Edits to a minibinder against Elongin-B

Target, Elongin-B: MDVFLMIRRQKTTIFTDAKENTTVAELKRMIEGILKVQPVDQRLYNQDNDVMEDDSTLQDYGVTVSTAKAQAPAQLGLTFRNEVGDFETLDMTPYSAPPDLPEVMKNQEASNGQEQVA

Starting binder: GSSEEEEIEEVVRLVRSAIDELRENYRENIGKEVEVEEGGITARARAYLDEDDPDIENLRFIIAVDGENVEEFLERLRQ

A model of the two together, with the target as the first chain:
């Protein structure tokens, strides 16, 4: 069962899908692949700004198929550890309107012909 | 028409094309990053397979977008 995520840090926005039982540690590894920051230097926050623990699942923090839909993905916060060893302050100003998951990522049932670029 | 609007549509098209390329050759492209940049927006994408179930049906994508107009870019992708 798929959950859809929008993960935001400063000027960076990350879109991905996952499962309710995906661990926070696993999500941090995916983020490492695209942002090049080790999981130990990442801190994730759920929609209530609770710090998400590595051994817990997305579901444990309220990210479920009913709350994290492709049309309204779960918004997570992300901070990195600075050079002093402290994590950044989470500055998560909401968009004026909640962004949707990109259409190209919705309904990824191995079909990719409906979204031909112009 | 706005030139900003045209640039955003081009980025959307490039992101879709990049994802299609990653999917089509997924075994060679796992761990590979594709980057597109247009109109002050940079989009990067990677494909992942679940180590426990490495079938193409479980292929996943992660997209990172940087830029001042990310909200508008995302609204264009909603189409």
């Amino acid at each position: 069962m798929d959950v859809f995520l929008m993960i935001r840090r400063q000027k960076t926005t990350i879109f991905t899908d996952a499962k309710e039982n995906t661990t926070v540690a696993e999500l941090k590894r995916m983020i490492e692949g695209i942002l090049k920051v080790q999981p130990v230097d990442q801190r994730l926050y759920n929609q209530d700004n609770d710090v998400m623990e590595d051994d817990s699942t997305l579901q444990d923090y309220g990210v479920t198929v009913s709350t994290a839909k492709a049309q309204a993905p779960a918004q997570l916060g992300l901070t990195f550890r600075n050079e002093v060893g402290d994590f950044e302050t989470l500055d998560m100003t909401p968009y004026s309107a909640p962004p949707d998951l990109p259409e190209v990522m919705k309904n990824q049932e191995a079909s990719n012909g409906q979204e031909q670029v112009a | 028409g706005s030139s900003e609007e045209e640039e955003i549509e081009e980025v959307v098209r490039l992101v879709r094309s990049a994802i299609d390329e990653l999917r089509e050759n997924y075994r060679e492209n796992i761990g590979k990053e594709v980057e597109v940049e247009e109109g002050g927006i940079t989009a990067r994408a990677r494909a992942y397979l679940d180590e426990d179930d490495p079938d193409i049906e479980n292929l996943r994508f992660i997209i990172a977008v940087d830029g001042e107009n990310v909200e508008e870019f995302l609204e264009r992708l909603r189409q």

All structures and binding outcomes described here come from prediction, and none has been measured.

1. The first mutant has leucine in place of Glu33 and proline in place of Ala64, and the predicted change in binding is a large decrease. Glu33 formed a salt bridge with target Lys36, and both original residues touched target Ile34. The mutant cannot be placed reliably on the target. Leucine removes the charge, and proline, lacking an amide hydrogen, may disrupt the binder's third strand, but their effects cannot be separated.

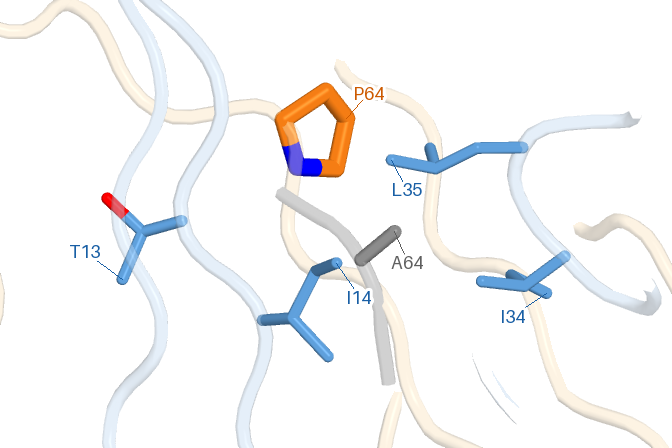
Proline in place of Ala64, laid onto the earlier pose near target Thr13, Ile14, Ile34 and Leu35, with the old side chain gray, the new one orange and target residues blue. These views use one predicted model apiece and draw its polar contacts as dashes; the description keeps to bonds found in a majority of the models.

2. With threonine in place of Gly67, predicted binding improves. Both residues pair with target Lys11 through the backbone, while binder Arg78 newly touches target Pro99. Threonine favors strand geometry more than glycine does, so it may steady the existing pairing. The edit is carried forward.

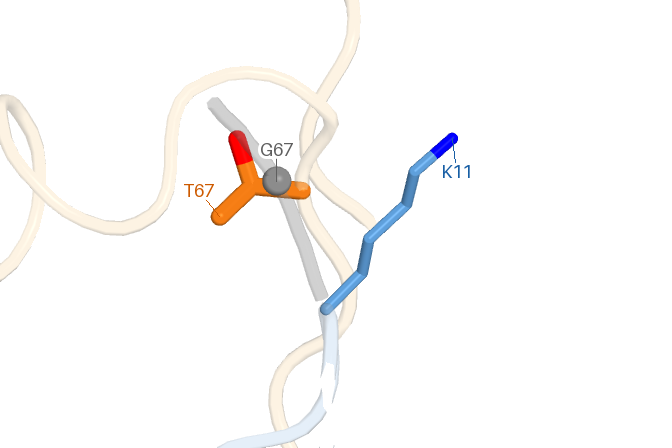
Threonine in place of Gly67, beside target Lys11.

3. Isoleucine in place of Leu74 leaves the modelled interaction essentially undisturbed. This residue of the second helix trades contact with target Arg8 for Met6 and Phe15, while binder Leu77 loses target Pro102. Either hydrophobic shape appears to serve, and leucine stays.

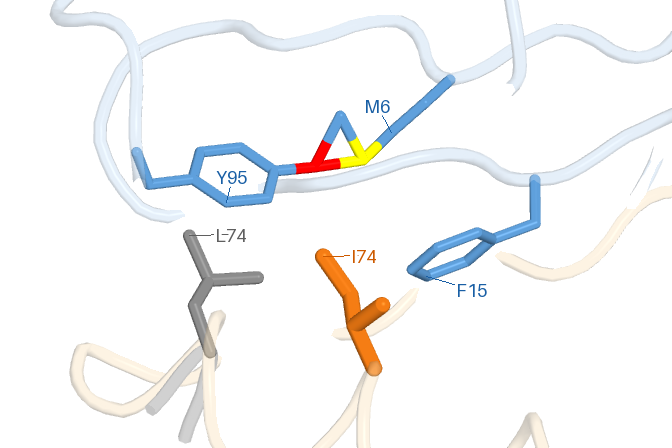
Isoleucine in place of Leu74 near target Met6, Phe15 and Tyr95, with the old binder laid onto the new pose.

4. For leucine in place of Ile62, the computed change in binding is an increase. Both side chains reach from the third strand to target Ile14, Thr16, Met30 and Ile34. The pose shifts, bringing binder Arg46 against target Ile34 and letting binder Tyr48 hydrogen-bond to target Glu26, although contacts with target Val104 are lost. Leucine's different branching may seat the binder better on this largely hydrophobic patch. This becomes the best design so far.

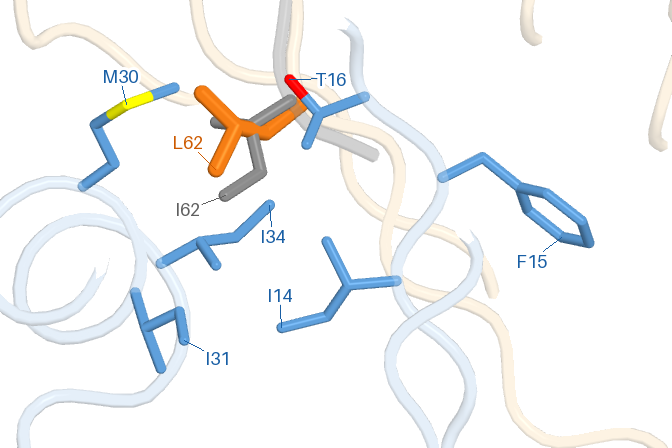
Leucine in place of Ile62, among target Ile14, Phe15, Thr16, Met30, Ile31 and Ile34.

5. With tryptophan in place of Tyr48 and proline in place of Asp66, predicted binding suffers badly. Tyr48 bonded to target Glu26 and lay against Met30, and Asp66 bonded to target Thr12. No dependable pose remains. The larger ring lacks tyrosine's hydroxyl and proline may distort the third strand, so either could be responsible.

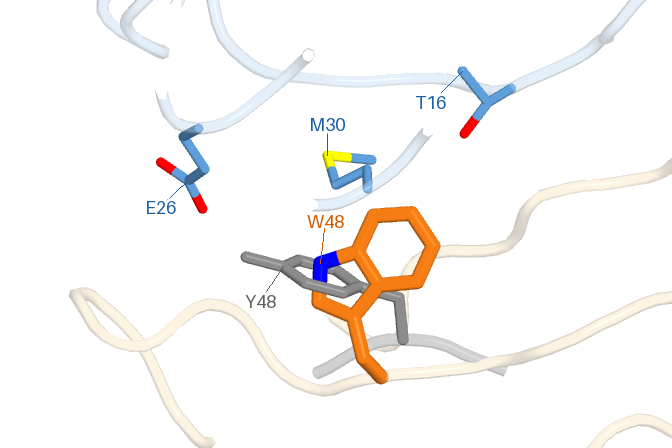
Tryptophan in place of Tyr48, laid onto the earlier pose near target Thr16, Glu26 and Met30.

6. Phenylalanine in place of Asp53, arginine in place of Phe61 and phenylalanine in place of Leu77 together severely undermine the modelled interaction. The original residues supplied, respectively, a salt bridge with target Lys19, a backbone hydrogen bond to Thr16 and packing against Phe15. The mutant's placement is too uncertain to show which edit matters.

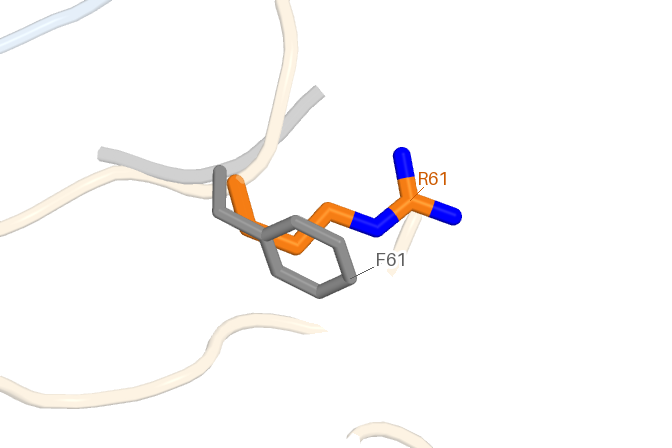
Arginine in place of Phe61, with no target residue near enough to be drawn.

7. For valine in place of Ile63, aspartate in place of Glu68 and isoleucine in place of Leu77, the expected change in binding is a decrease. Val63 keeps the backbone pairing with target Phe15 and adds contact with Met105. Asp68 retains the salt bridge with target Lys11 but leaves Tyr95, and Ile77 loses its hold on Phe15. The pose shifts, breaking the bond from binder Tyr48 to target Glu26. Lost packing may contribute, though no edit is isolated.

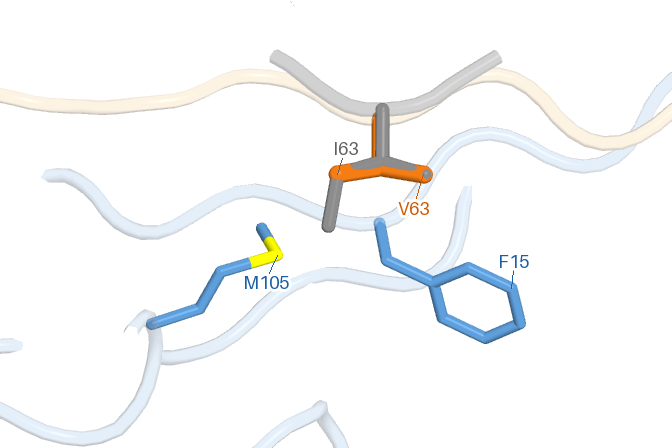
Valine in place of Ile63 near target Phe15 and Met105, with the old binder laid onto the new pose.

8. With threonine in place of Glu33, leucine in place of Arg46 and aspartate in place of Glu68, predicted binding improves. Thr33, in a loop, exchanges the salt bridge with target Lys36 for a hydrogen bond to the backbone of target Gly33. Leu46, in the second strand, gives up arginine's bond to that backbone but still covers Gly33 and Ile34, without putting a positive charge near Lys36. Asp68 only grazes target Lys11 and Tyr95. Relief of charge repulsion is a plausible but unproven explanation. All three edits are carried forward.

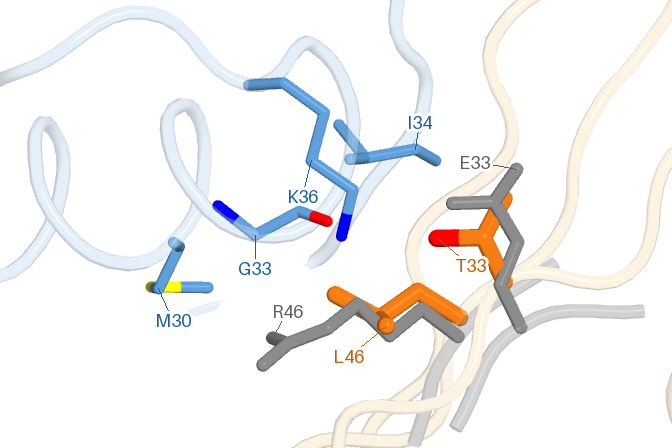
Leucine in place of Arg46 and threonine in place of Glu33, near target Met30, Gly33, Ile34 and Lys36.

9. Leucine in place of Ile63 undermines the modelled interaction. The backbone pairing with target Phe15 persists and leucine now also packs against that residue, but neighboring Leu62 loses target Ile14. The new contact may come at the expense of a more useful one, and isoleucine stays.

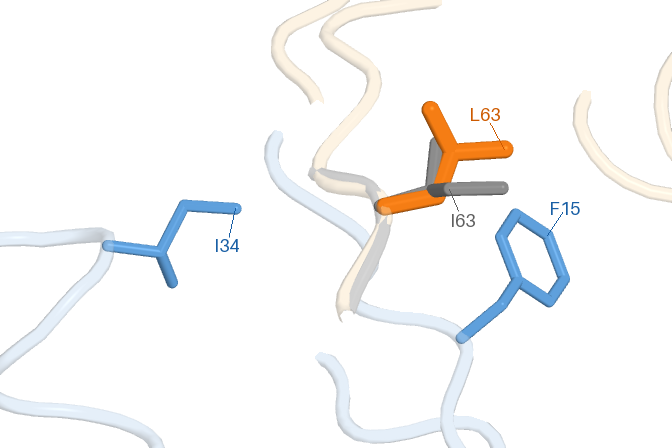
Leucine in place of Ile63, near target Phe15 and Ile34.

10. For tyrosine in place of Glu51, leucine in place of Ile63 and glutamine in place of Val70, the predicted change in binding is a large decrease. The pose shifts, and position 51 leaves target Glu26 and its salt bridge with Arg29 for Lys19. Gln70 abandons target Met6 and Phe15, bonding instead to Lys11, Thr13 and Tyr95. Leu63 adds packing on target Phe15 and Met105, while binder Leu62 again loses Ile14. The new hydrogen bonds appear not to repay these losses.

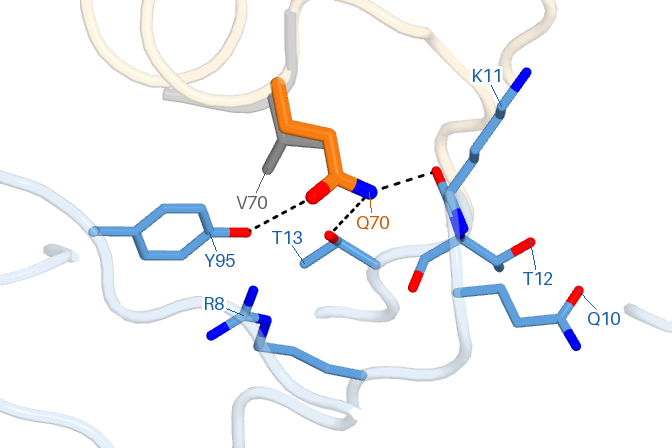
Glutamine in place of Val70 near target Lys11, Thr13 and Tyr95, with the old binder laid onto the new pose.

11. With serine in place of Gly31, predicted binding suffers greatly. This loop glycine only brushed target Lys36, and serine makes no lasting contact, so the contacts do not explain the drop. The loop may need a backbone conformation that glycine adopts more easily.

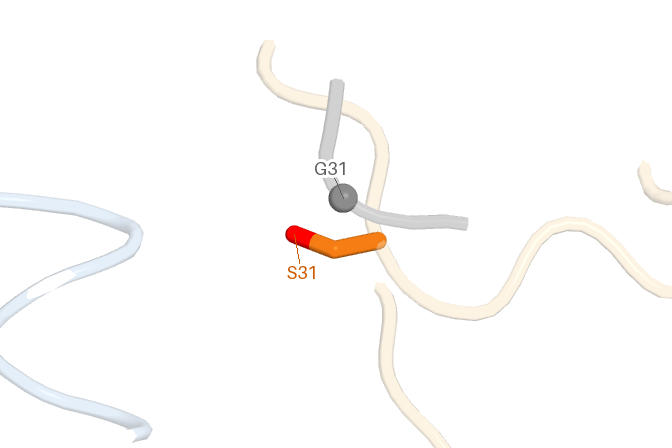
Serine in place of Gly31, with no target residue within drawing range.

12. Arginine in place of Ile63 leaves the computed interaction much as it was. The backbone pairing with target Phe15 holds, and binder Thr33 gains a hydrogen bond to target Lys36. Unlike leucine, arginine does not cost Leu62 its contact with target Ile14, which may explain why it is tolerated. The edit is not kept.

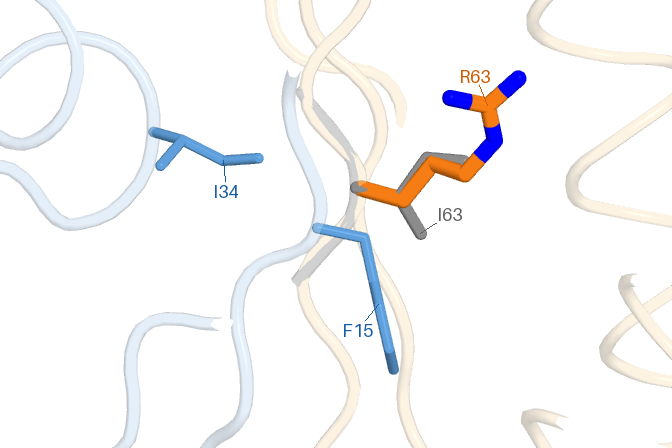
Arginine in place of Ile63, near target Phe15 and Ile34.

13. For proline in place of Asp50 and leucine in place of Arg78, the predicted change in binding is an increase. Pro50, in a loop, gives up a salt bridge with target Lys19 but removes a negative charge near Glu26. Leu78, at the end of the second helix, keeps contact with target Gln71 and adds Ala70. Binder Arg60 and Val65 also gain packing on target Met30 and Phe15, respectively. Less repulsion and more packing could both help, and the pair is carried forward.

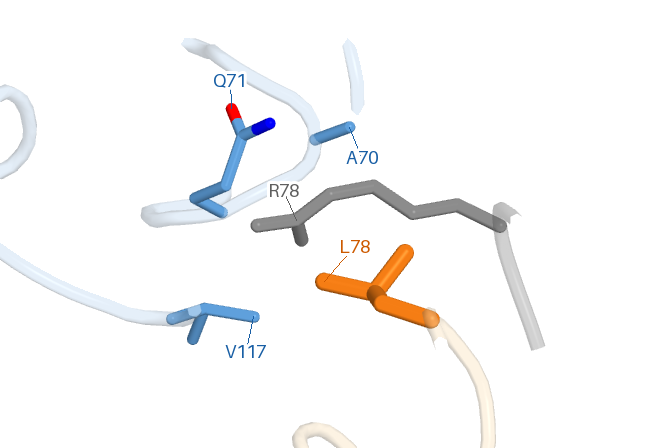
Leucine in place of Arg78, near target Ala70, Gln71 and Val117.

14. With arginine in place of Ser17 and alanine in place of Val70, predicted binding is about the same. Position 17, in the first helix, has no steady contact in either form. The smaller Ala70 keeps target Thr13 but loses Met6 and Phe15, while binder Glu71 gains a salt bridge with target Arg8. Neither edit is kept.

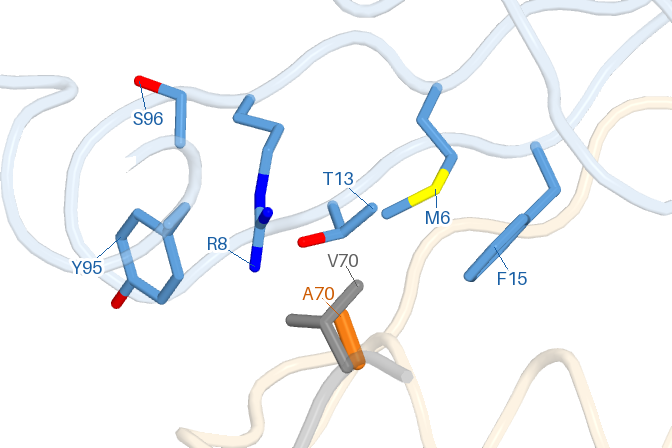
Alanine in place of Val70, near target Met6, Arg8, Thr13 and Phe15.

15. Valine in place of Glu35 and valine in place of Ala64 together undermine the modelled interaction. Position 35, in the first strand, stays clear of the target. Ala64 touched only target Ile34, whereas valine also reaches Ile14 and Leu35, and binder Arg60 loses target Met30. The added bulk may crowd the interface.

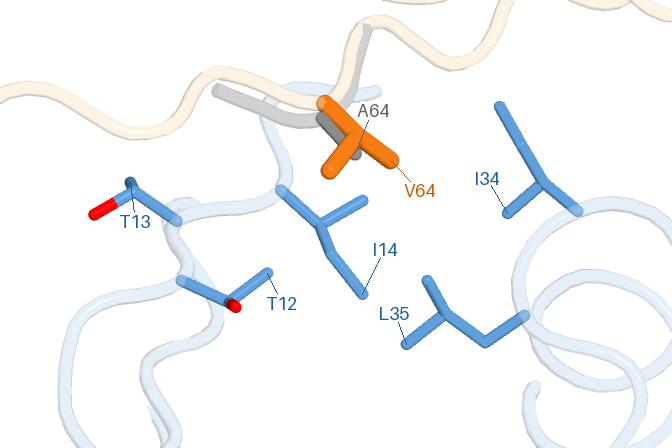
Valine in place of Ala64, near target Ile14, Ile34 and Leu35.

16. For valine in place of Ala64 alone, the computed change in binding is a decrease, so this edit is enough to account for the previous result. Valine again meets target Ile14, Ile34 and Leu35, while binder Arg60 loses target Asp17 and Met30, and binder Glu51 approaches the like-charged target Glu26. The site seems to suit a small side chain, and alanine stays.

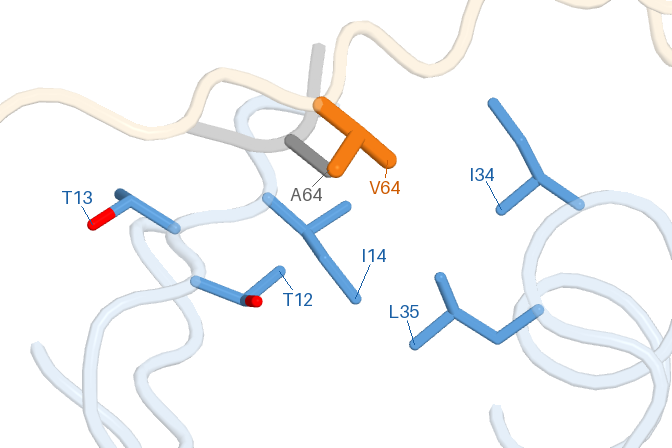
Valine in place of Ala64 as a single edit, near target Ile14, Ile34 and Leu35.

17. With alanine in place of Val70 alone, predicted binding is essentially unaffected. Only the contact with target Thr13 remains, and no new salt bridge appears. Valine's packing on target Met6 and Phe15 therefore seems dispensable, and its loss alone is unlikely to explain mutant 10. Valine is retained.

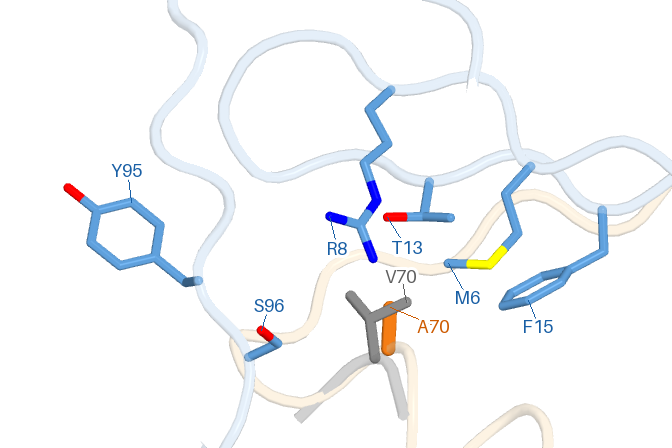
Alanine in place of Val70 as a single edit, near target Met6, Thr13 and Phe15.

18. Leucine in place of Phe73 leaves the modelled interaction largely undisturbed. Both pack against target Phe15 from the second helix, suggesting that an aromatic ring is unnecessary. Binder Asp68 gains a hydrogen bond to target Thr93, while binder Val65 loses Phe15. The edit is not kept.

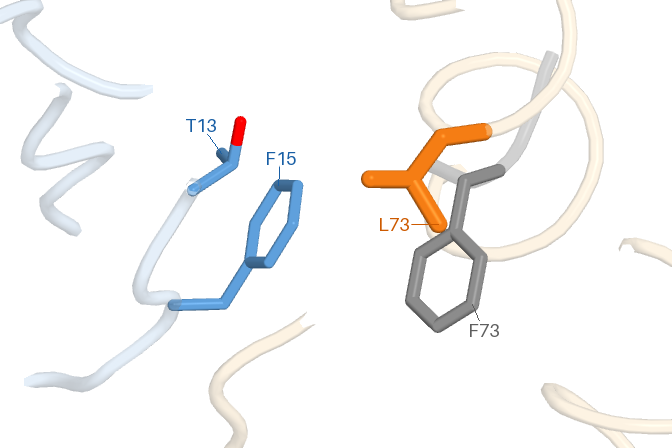
Leucine in place of Phe73, near target Thr13 and Phe15.

The best design overall is mutant 13, which carries Thr33, Leu46, Pro50, Leu62, Thr67, Asp68 and Leu78. Its interface is modelled with confidence, and it is predicted to bind far better than the starting design.

Final binder: GSSEEEEIEEVVRLVRSAIDELRENYRENIGKTVEVEEGGITARALAYLPEDDPDIENLRFLIAVDTDNVEEFLERLLQ

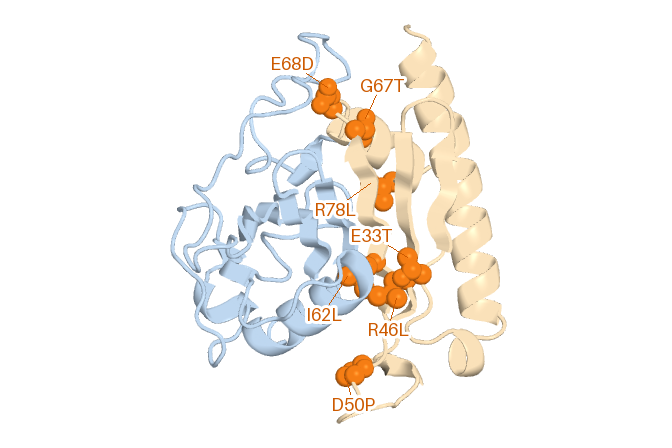
The final complex, with the target pale blue, the binder pale orange and side chains that differ from the start as orange spheres.

Against Elongin-B, the predictions favor a binder strand that pairs with the target backbone at Thr13, Phe15 and Thr16. Along it, they favor leucine at position 62 for target Ile14, Met30 and Ile34, a small alanine at 64, and threonine over glycine at 67. Position 63 accepts isoleucine or arginine. In the preferred design, binder Arg44 and Leu46 cover target Ile34, Tyr48 bonds to Glu26, and Arg60 forms salt bridges with Asp2 and Asp17. The second helix supplies hydrophobic side chains around target Phe15, with latitude at positions 70, 73 and 74, and its Leu78 meets target Ala70 and Gln71.

The predictions disfavor serine at binder position 31, leucine at 63 and valine at 64, even though the last two add contacts of their own. Less firmly, because the evidence comes from combined edits, they argue against proline within the pairing strand and against like charges near target Glu26 and Lys36.